User: The target is a FeoA family protein from Amphibacillus: MKLPNCQRGKNFRIINLPHDQMLSIFSIASGSIIKVLAKQPFKGPVLLQINRRKVAIGYDIAKQIIVEEVVGFGLS
The starting antibody Fv is: VH: EVQLVESGGGLVQPGGSLRLSCATSGYTFTDYTMHWMRQAPGKGLEWVAGIYPKDDEISHNQRFMDRFTISVDKSTSTAYMQMNSLRAEDTAVYYCARAYIGYGARGFYGLDVWGQGTLVTVSS VL: DIQMTQSPSSLSASVGDRVTITCRASQDIYDYLNWYQQKPGKAPKLLIYYADRLESGVPSRFSGSGSGTDYTLTISSLQPEDFATYYCQQDATAEWTFGQGTKVEIK

Folding the sequences together gives this model.
Amino acid sequence: MKLPNCQRGKNFRIINLPHDQMLSIFSIASGSIIKVLAKQPFKGPVLLQINRRKVAIGYDIAKQIIVEEVVGFGLS
Amino acid sequence: EVQLVESGGGLVQPGGSLRLSCATSGYTFTDYTMHWMRQAPGKGLEWVAGIYPKDDEISHNQRFMDRFTISVDKSTSTAYMQMNSLRAEDTAVYYCARAYIGYGARGFYGLDVWGQGTLVTVSS
Amino acid sequence: DIQMTQSPSSLSASVGDRVTITCRASQDIYDYLNWYQQKPGKAPKLLIYYADRLESGVPSRFSGSGSGTDYTLTISSLQPEDFATYYCQQDATAEWTFGQGTKVEIK
């Protein structure tokens, strides 16, 4: 599913993402585990937690990120 | 000069309906989200709903979504709120206001321009 | 939804006083918080957005601070035109909510 469509408070694994300097700076890559903390309406930014860091991703980048939900336990 | 002007308020009986209008001028209507707030006499502000005219995306306060609906007419740069099944507790001044959406990670810039408000009184 | 609680509900102060108003969210709102001023019979006026950004044309005696669930509006030296009711409001989620308001009155 695309990142902007994810429910707040859920954990996700990144499957695919665009090349972007900001994503690289924050070490956001395929396989990364993220938590969706907040989503502003009207195509506003998506706020993520990755490791111990909070990162806001604009909608135009966020819509290019594909994730799958992680349920009930840590990832391997 | 940016202006937002509410109209359509007035006296209505319980169970009645009213349509509020927010006529806008002085800016690009589709660049800002449009929101309705209300304020009962002597009470605080309450957000009712918002709409993004660019794509008609709507966000609602769950308390009102079954009775109040919002829409826009891009050709006239006007927002509307249809209020149905009105009750005495809906008596309030109703405001429209706009909010800019920033690109990237910034988000909203607050409700920067408000109309003057229109009074709705629900009384028998 | 996210509940916003302001403290105090009202206060009395003199011209020149430093005034602080607190806003607490029921959950983290990640700096997506705005402050408004409202005088009787008038529409609200935006003062601060994104927790600490001053709106254009707003005097520099107004400032915002805070993070997480706890936010503060400060007026460094209260002026006669600052006697009003102040509201915080969150835009972090799909349902926007206002605090109940803080009335600042002449002592």
């Amino acid at each position: 599913m695309k990142l902007p469509n994810c429910q707040r408070g859920k954990n996700f694994r990144i499957i695919n993402l665009p090349h972007d300097q900001m994503l690289s700076i924050f070490s956001i890559a395929s396989g990364s585990i993220i938590k969706v903390l907040a989503k502003q309406p009207f195509k506003g930014p998506v706020l993520l937690q990755i490791n111990r860091r909070k990162v806001a991703i604009g909608y135009d980048i966020a819509k290019q990120i594909i994730v799958e939900e992680v349920v009930g336990f840590g990832l391997s | 000069e940016v202006q937002l002007v509410e109209s359509g308020g007035g006296l209505v009986q319980p169970g009645g309906s009213l349509r509020l209008s927010c006529a806008t001028s002085g800016y690009t209507f589709t660049d800002y989200t449009m929101h309705w707030m209300r304020q009962a006499p002597g009470k605080g502000l309450e957000w009712v709903a918002g709409i993004y005219p660019k794509d008609d995306e709507i966000s609602h306060n769950q308390r009102f979504m079954d009775r109040f609906t919002i829409s826009v007419d891009k050709s006239t740069s006007t927002a509307y709120m249809q209020m149905n099944s009105l009750r005495a507790e809906d008596t309030a001044v109703y405001y429209c206001a706009r909010a800019y959406i920033g690109y990237g990670a910034r988000g909203f810039y607050g409700l920067d321009v408000w109309g003057q408000g229109t009074l709705v009184t629900v009384s028998s | 939804d996210i509940q916003m609680t302001q403290s105090p509900s009202s206060l009395s102060a003199s011209v020149g006083d430093r005034v602080t108003i607190t806003c607490r969210a029921s959950q983290d709102i990640y700096d997506y918080l705005n402050w408004y001023q409202q005088k009787p019979g008038k529409a609200p006026k935006l003062l601060i957005y994104y927790a600490d950004r001053l709106e254009s044309g707003v005097p520099s005696r107004f400032s915002g601070s805070g993070s997480g669930t706890d936010y503060t509006l400060t007026i460094s030296s209260l002026q006669p035109e600052d006697f009003a009711t102040y509201y915080c409001q969150q835009d972090a989620t799909a349902e926007w909510t206002f605090g109940q308001g803080t009335k600042v009155e002449i002592k």
How does it sit?

Advisor: All structures and outcomes here are computed, with no experimental check. Numbering runs sequentially along each chain. VH Thr33, His35, Tyr52, Glu57, Ser59, Ile101 and Phe108 surround the target's Phe42, while VH Asp55 forms a salt bridge with target Lys43. VL Tyr30 covers a neighbouring strand surface, and VL Asp91 hydrogen-bonds to target Gln40.

User: VH Ala105 touches target Ala56, and VL Tyr30 lies against Leu37, Ala38, Leu47 and Lys54. Does VH Ala105Asp + VL Tyr30Asp strengthen binding?

Advisor: No, predicted binding weakens, and no reliable pose emerges. Both mutations put charge against largely nonpolar surface, a plausible cost, though either could be responsible.

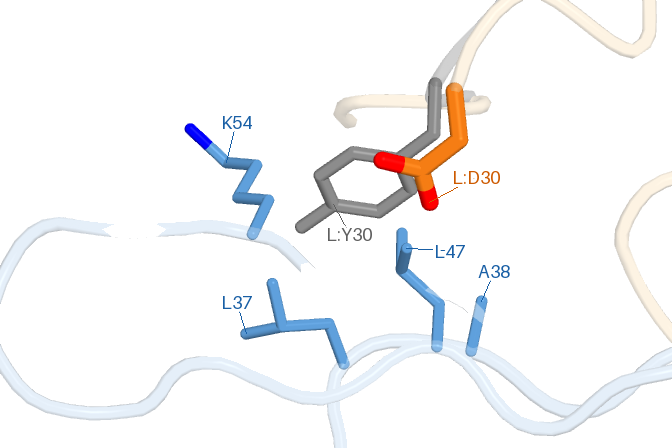
VL Tyr30Asp overlaid on the earlier pose near Leu37, Ala38, Leu47 and Lys54, with the old side chain gray, the new orange and target residues blue. These views use one predicted model apiece and draw its polar contacts as dashes; the text follows the consensus of the predictions, so the two can differ.

User: VL Tyr32 rests against target Gln40. Does VL Tyr32Ala weaken binding?

Advisor: Yes, it is predicted to, and the antibody's placement becomes uncertain. A methyl group probably cannot support Gln40 as the tyrosine does.

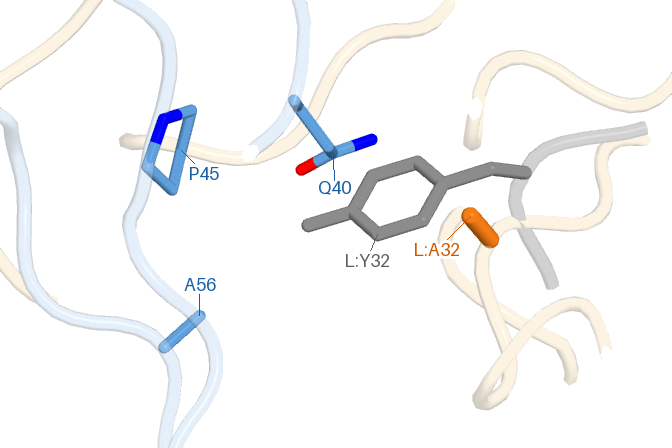
VL Tyr32Ala with target Gln40, Pro45 and Ala56.

User: VH Ile101 contacts target Phe42, VH Arg106 grazes Pro45, and VL Thr93 brushes Lys39 and Pro41. What happens with VH Ile101Val + VH Arg106Trp + VL Thr93Tyr?

Advisor: Binding likely goes down. Without a dependable pose, the cause is unclear: two new aromatics may crowd the interface, or valine may be too short.

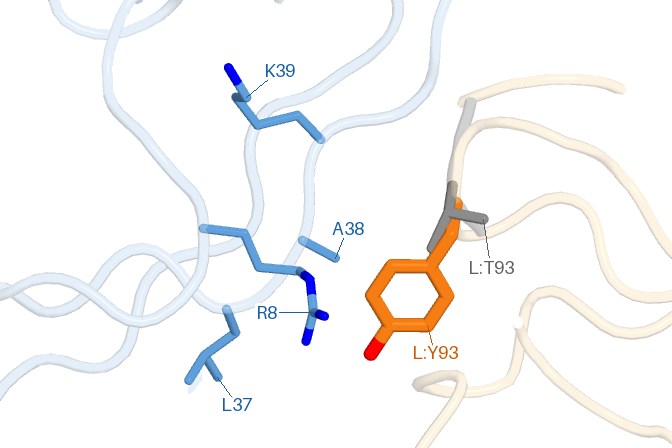
VL Thr93Tyr with target Arg8, Leu37, Ala38 and Lys39.

User: VH Gly50 skims target Phe42, beside Ile101, and VL Tyr32 meets Gln40. How would VH Gly50Ser + VH Ile101Val + VL Tyr32Phe fare?

Advisor: Likely worse than the starting design, again with no trustworthy pose. Ile101Val recurs, but never alone, so crowding by serine or the missing tyrosine hydroxyl could equally matter.

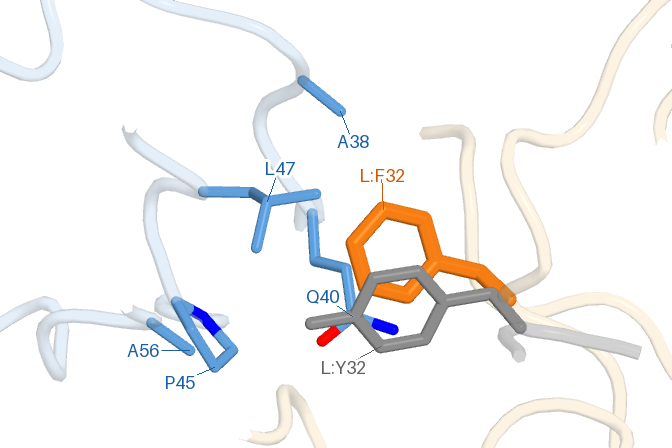
VL Tyr32Phe with target Ala38, Gln40, Pro45, Leu47 and Ala56.

User: Does VL Tyr30Phe, on the patch around target Leu37 and Leu47, bring stronger binding?

Advisor: No, predicted binding roughly matches the starting design, which stays the best so far. Phenylalanine covers the same residues, suggesting that the hydroxyl is dispensable. VH Ile101 also shifts from target Phe42 to Gly44.

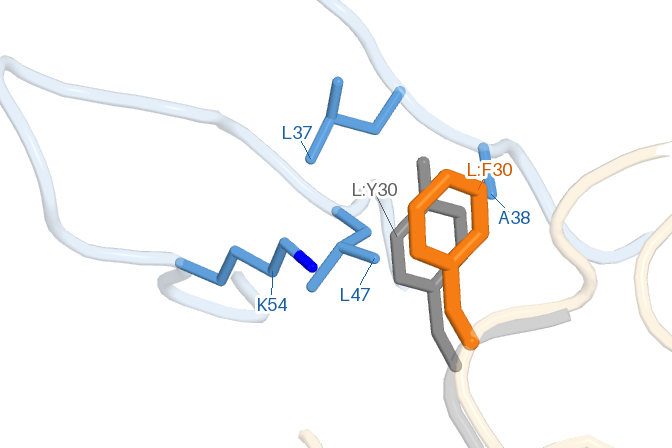
VL Tyr30Phe with target Leu37, Ala38, Leu47 and Lys54.

User: VH Asp56 has no lasting target contact, Ala105 meets Ala56, and Phe108 lies along Gln40, Pro41 and Phe42. Does VH Asp56Gly + Ala105Ser + Phe108Tyr weaken binding?

Advisor: No, modelled binding looks unaffected, and the candidate is not kept. Ser105 and Tyr108 preserve the old contacts, and Tyr108 adds a hydrogen bond to Pro41's backbone. That bond may merely repay the cost of shedding water, or the other mutations may offset it.

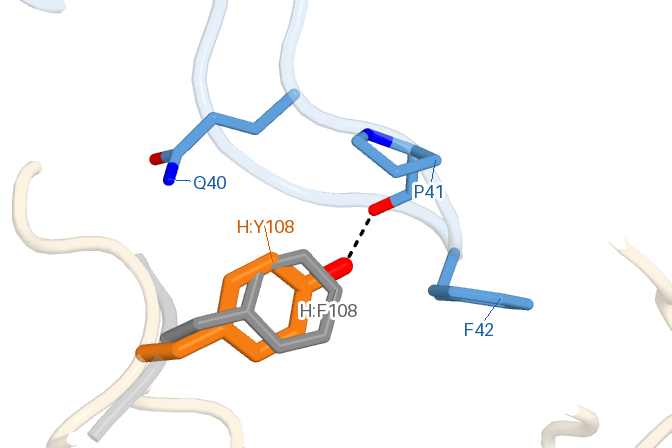
VH Phe108Tyr with target Gln40, Pro41 and Phe42.

User: VH Ile51 grazes target Phe42, VH Tyr103 makes no consistent contact, and VL Thr93 brushes Lys39 and Pro41. What happens with VH Ile51Val + VH Tyr103Lys + VL Thr93Asp?

Advisor: Binding likely goes up, making this the best design so far. Val51 still grazes Phe42, Lys103 stays clear, and VH Ile101 moves to Gly44. Asp93 now also brushes target Arg8. An acid near Arg8 and Lys39 could be favourable, but its share is not isolated.

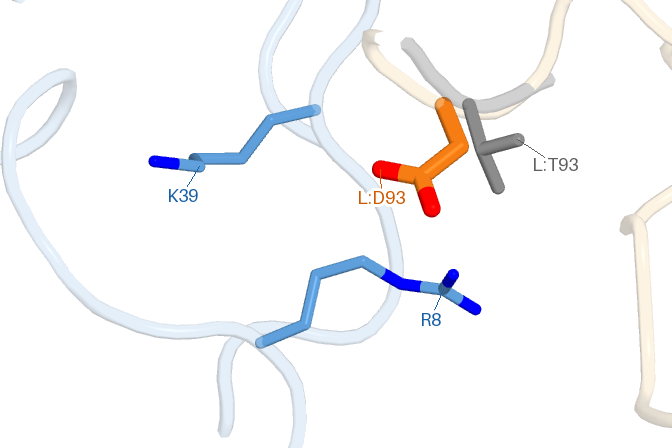
VL Thr93Asp with target Arg8 and Lys39.

User: VH Tyr52 and Glu57 both touch target Phe42. Glu57 also hydrogen-bonds to its backbone and now pairs with Lys43. How would VH Tyr52Arg + Glu57Asp fare?

Advisor: Likely better than the best design so far, so both carry forward. Arg52 lies against Phe42 and Lys43, while Asp57 keeps only the salt bridge. VL Trp96 reaches Phe42, and VH Ile101 leaves Gly44. Arginine can stack on aromatic rings, and the nearby aspartates may temper its repulsion with Lys43.

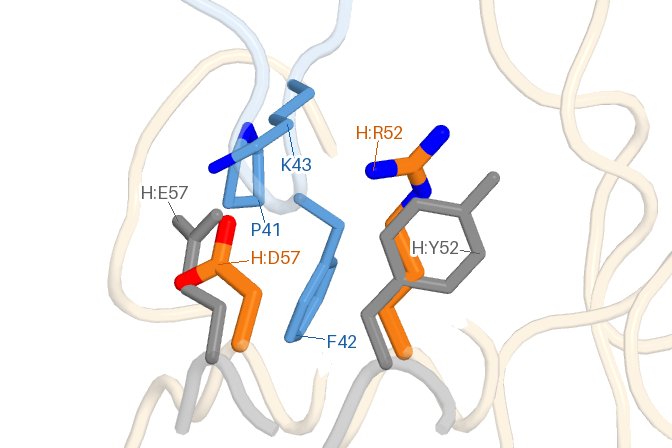
VH Tyr52Arg + Glu57Asp with target Pro41, Phe42 and Lys43.

User: VH Ile101 now lacks a stable contact, while Phe108 still lines target Gln40, Pro41 and Phe42. Does VH Ile101Leu + Phe108Tyr strengthen binding?

Advisor: Yes, stronger binding is predicted, and both are kept. Leu101 grazes Phe42, and Tyr108 loses its regular contacts. Instead, VH Gly107 makes a backbone hydrogen bond to Gln40, and VH Tyr109 meets Gln40 and bonds to Pro41's backbone. The gain may come from this loop, CDR-H3, resettling.

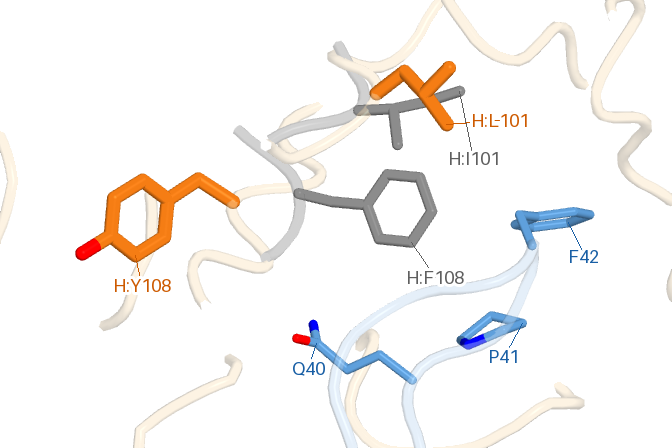
VH Ile101Leu + Phe108Tyr with target Gln40, Pro41 and Phe42.

User: VL Ala92 lightly touches target Arg8, Ala38, Lys39 and Gln40. Does VL Ala92Lys weaken binding?

Advisor: No, it strengthens predicted binding and joins the best design so far. Lys92 lies against Ala38 and hydrogen-bonds to Leu37's backbone, a reach that apparently outweighs the like charge of Arg8. In VH, Asp57 meets Phe42, Leu101 meets Gly44, and Tyr108 returns to Gln40 as the Gly107 and Tyr109 contacts just described disappear.

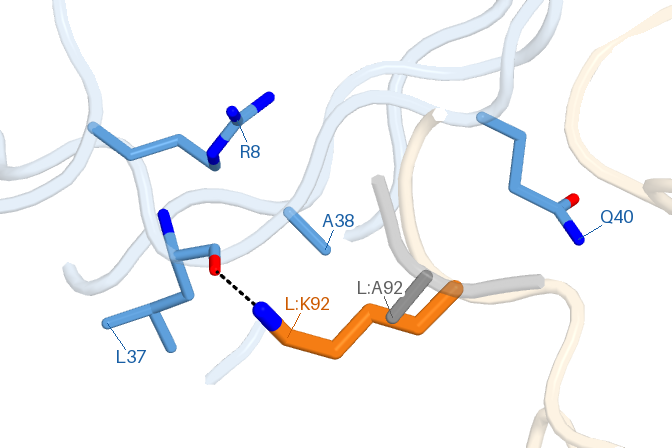
VL Ala92Lys with target Arg8, Leu37, Ala38 and Gln40.

User: VH Gly104 skims target Pro45 and Gly58, and Gly107 skims Gln40 and Pro45. What happens with VH Gly104Arg + Gly107Pro?

Advisor: Binding likely drops sharply. Arg104 adds no contact, while Pro107 presses against Pro45 and Ala56. Despite new Phe42 contacts from VH Arg52 and VL Trp96, VH Leu101, Ala105 and Tyr108 lose their holds on Gly44, Ala56 and Gln40. Replacing flexible glycines may distort the loop.

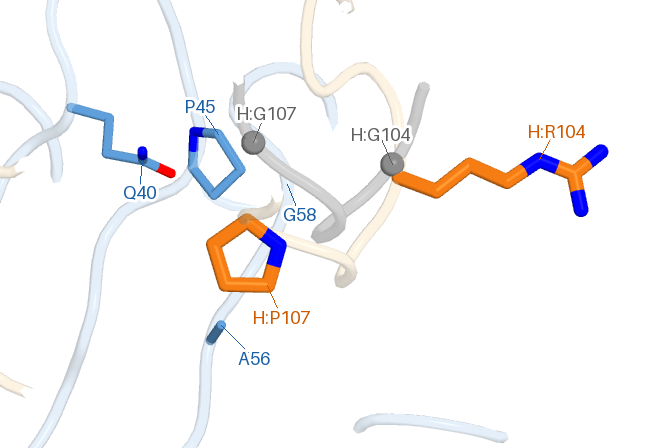
VH Gly104Arg + Gly107Pro with target Gln40, Pro45, Ala56 and Gly58.

User: With VH Gly107 beside target Gln40 and Pro45, and Tyr109 making no regular contact, how would VH Gly107Pro + Tyr109Ile fare?

Advisor: Likely worse than the best design so far. Pro107 only grazes Gln40, and Ile109 stays clear. VH Tyr108 gains a hydrogen bond to Phe42's backbone, but Leu101 leaves Gly44, perhaps again reflecting an altered loop.

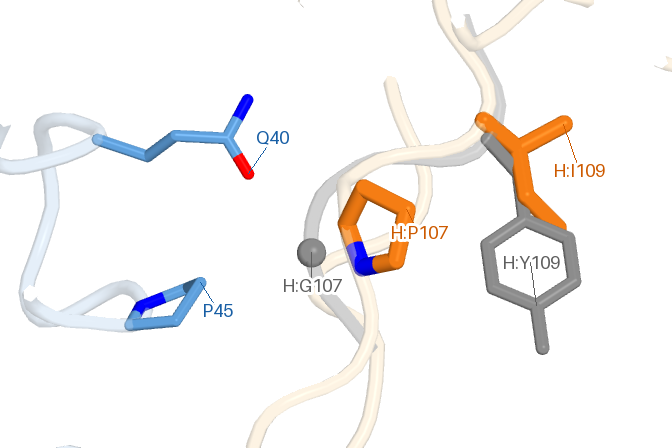
VH Gly107Pro + Tyr109Ile with target Gln40 and Pro45.

User: Does VH Tyr109Ile alone, at that noncontacting position, strengthen binding?

Advisor: No, predicted binding weakens. The target contacts are unchanged and offer no explanation. The tyrosine may support the loop from within the antibody.

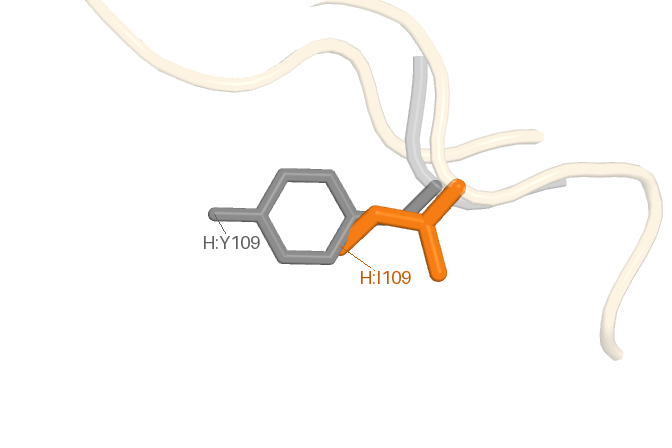
VH Tyr109Ile, with no target residue near enough to draw.

User: And does VH Gly107Pro alone, next to target Gln40 and Pro45, weaken binding?

Advisor: Yes, by a large predicted margin. Pro107 again presses on Pro45 and Ala56, and VH Leu101, Ala105 and Tyr108 lose the same holds, although VH Tyr109 and VL Trp96 gain contacts. Proline restricts the backbone and removes its amide hydrogen, probably disfavouring the bound shape. The loss is milder alongside Tyr109Ile, where the loop sits differently, so these effects do not simply add.

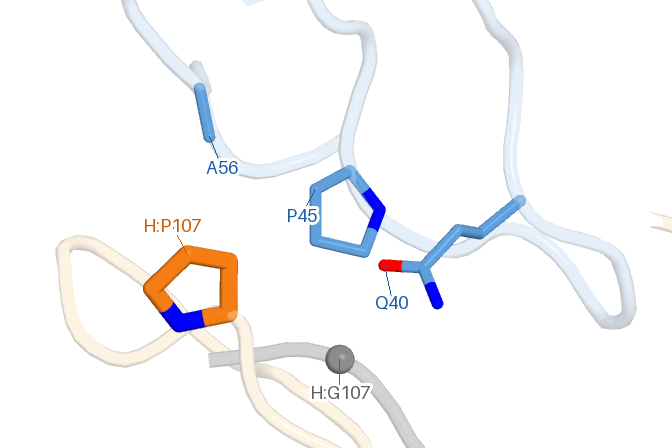
VH Gly107Pro with target Gln40, Pro45 and Ala56.

User: VH Ser59 touches target Phe42, Leu101 touches Gly44, and Gly104 skims Pro45 and Gly58. What happens with VH Ser59Phe + Leu101Arg + Gly104Ser?

Advisor: Binding likely falls steeply. Phe59 contacts Pro41 and Phe42, Arg101 merely grazes Phe42 and Lys43, and Ser104 drifts clear. VL Trp96 gains Phe42 as VH Asp57 loses it. Crowding, positive charge near Lys43 or lost flexibility could each contribute.

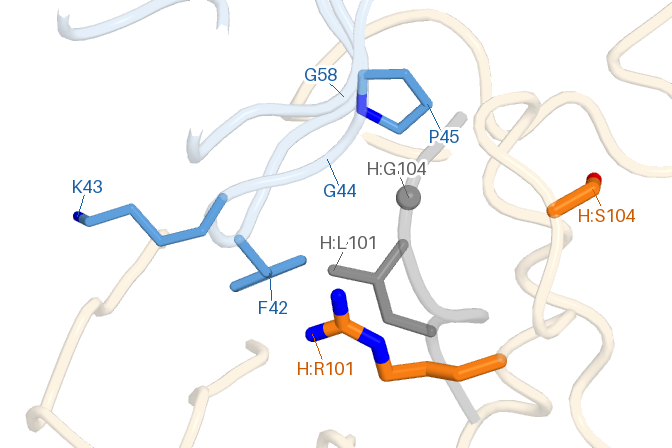
VH Leu101Arg + Gly104Ser with target Phe42, Lys43, Gly44, Pro45 and Gly58.

User: Which design is best overall?

Advisor: The one carrying VH Ile51Val + Tyr52Arg + Glu57Asp + Ile101Leu + Tyr103Lys + Phe108Tyr and VL Ala92Lys + Thr93Asp. It is predicted to bind far better than the start, with moderate confidence in its interface.
Its sequence is: VH: EVQLVESGGGLVQPGGSLRLSCATSGYTFTDYTMHWMRQAPGKGLEWVAGVRPKDDDISHNQRFMDRFTISVDKSTSTAYMQMNSLRAEDTAVYYCARAYLGKGARGYYGLDVWGQGTLVTVSS VL: DIQMTQSPSSLSASVGDRVTITCRASQDIYDYLNWYQQKPGKAPKLLIYYADRLESGVPSRFSGSGSGTDYTLTISSLQPEDFATYYCQQDKDAEWTFGQGTKVEIK

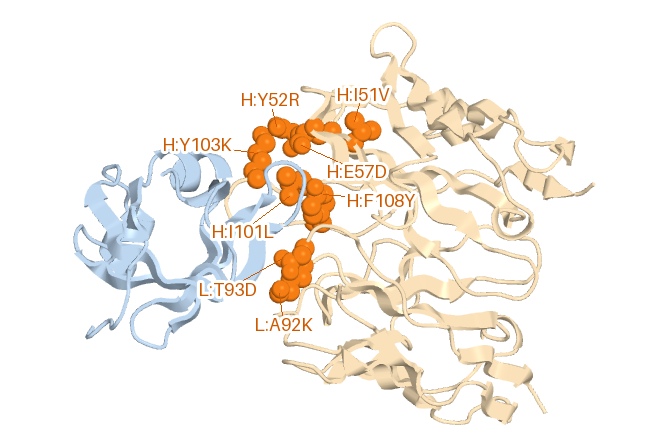
The final complex, with the target pale blue, the binder pale orange and the changed side chains as orange spheres.

User: What does this target want from a binder?

Advisor: The predictions favour enclosing target Phe42 with VH Thr33, His35, Arg52, Asp57 and Ser59, with the acids at VH 55 and 57 pairing with Lys43. In CDR-H3, they favour leucine at 101 against Gly44, a small residue at 105 against Ala56, and an aromatic at 108 along Gln40 and Pro41.

In VL, they favour an aromatic at 30 over Leu37 and Leu47, with Tyr32 and Asp91 holding Gln40. Lys92 reaches Leu37's backbone, and Asp93 forms a salt bridge with Arg8 in the final model.

They argue against proline at VH 107, isoleucine at VH 109 and alanine at VL 32. Aspartate on the nonpolar patches, valine or arginine at VH 101, and replacing VH Gly104 also look unfavourable, though those appear only in combinations.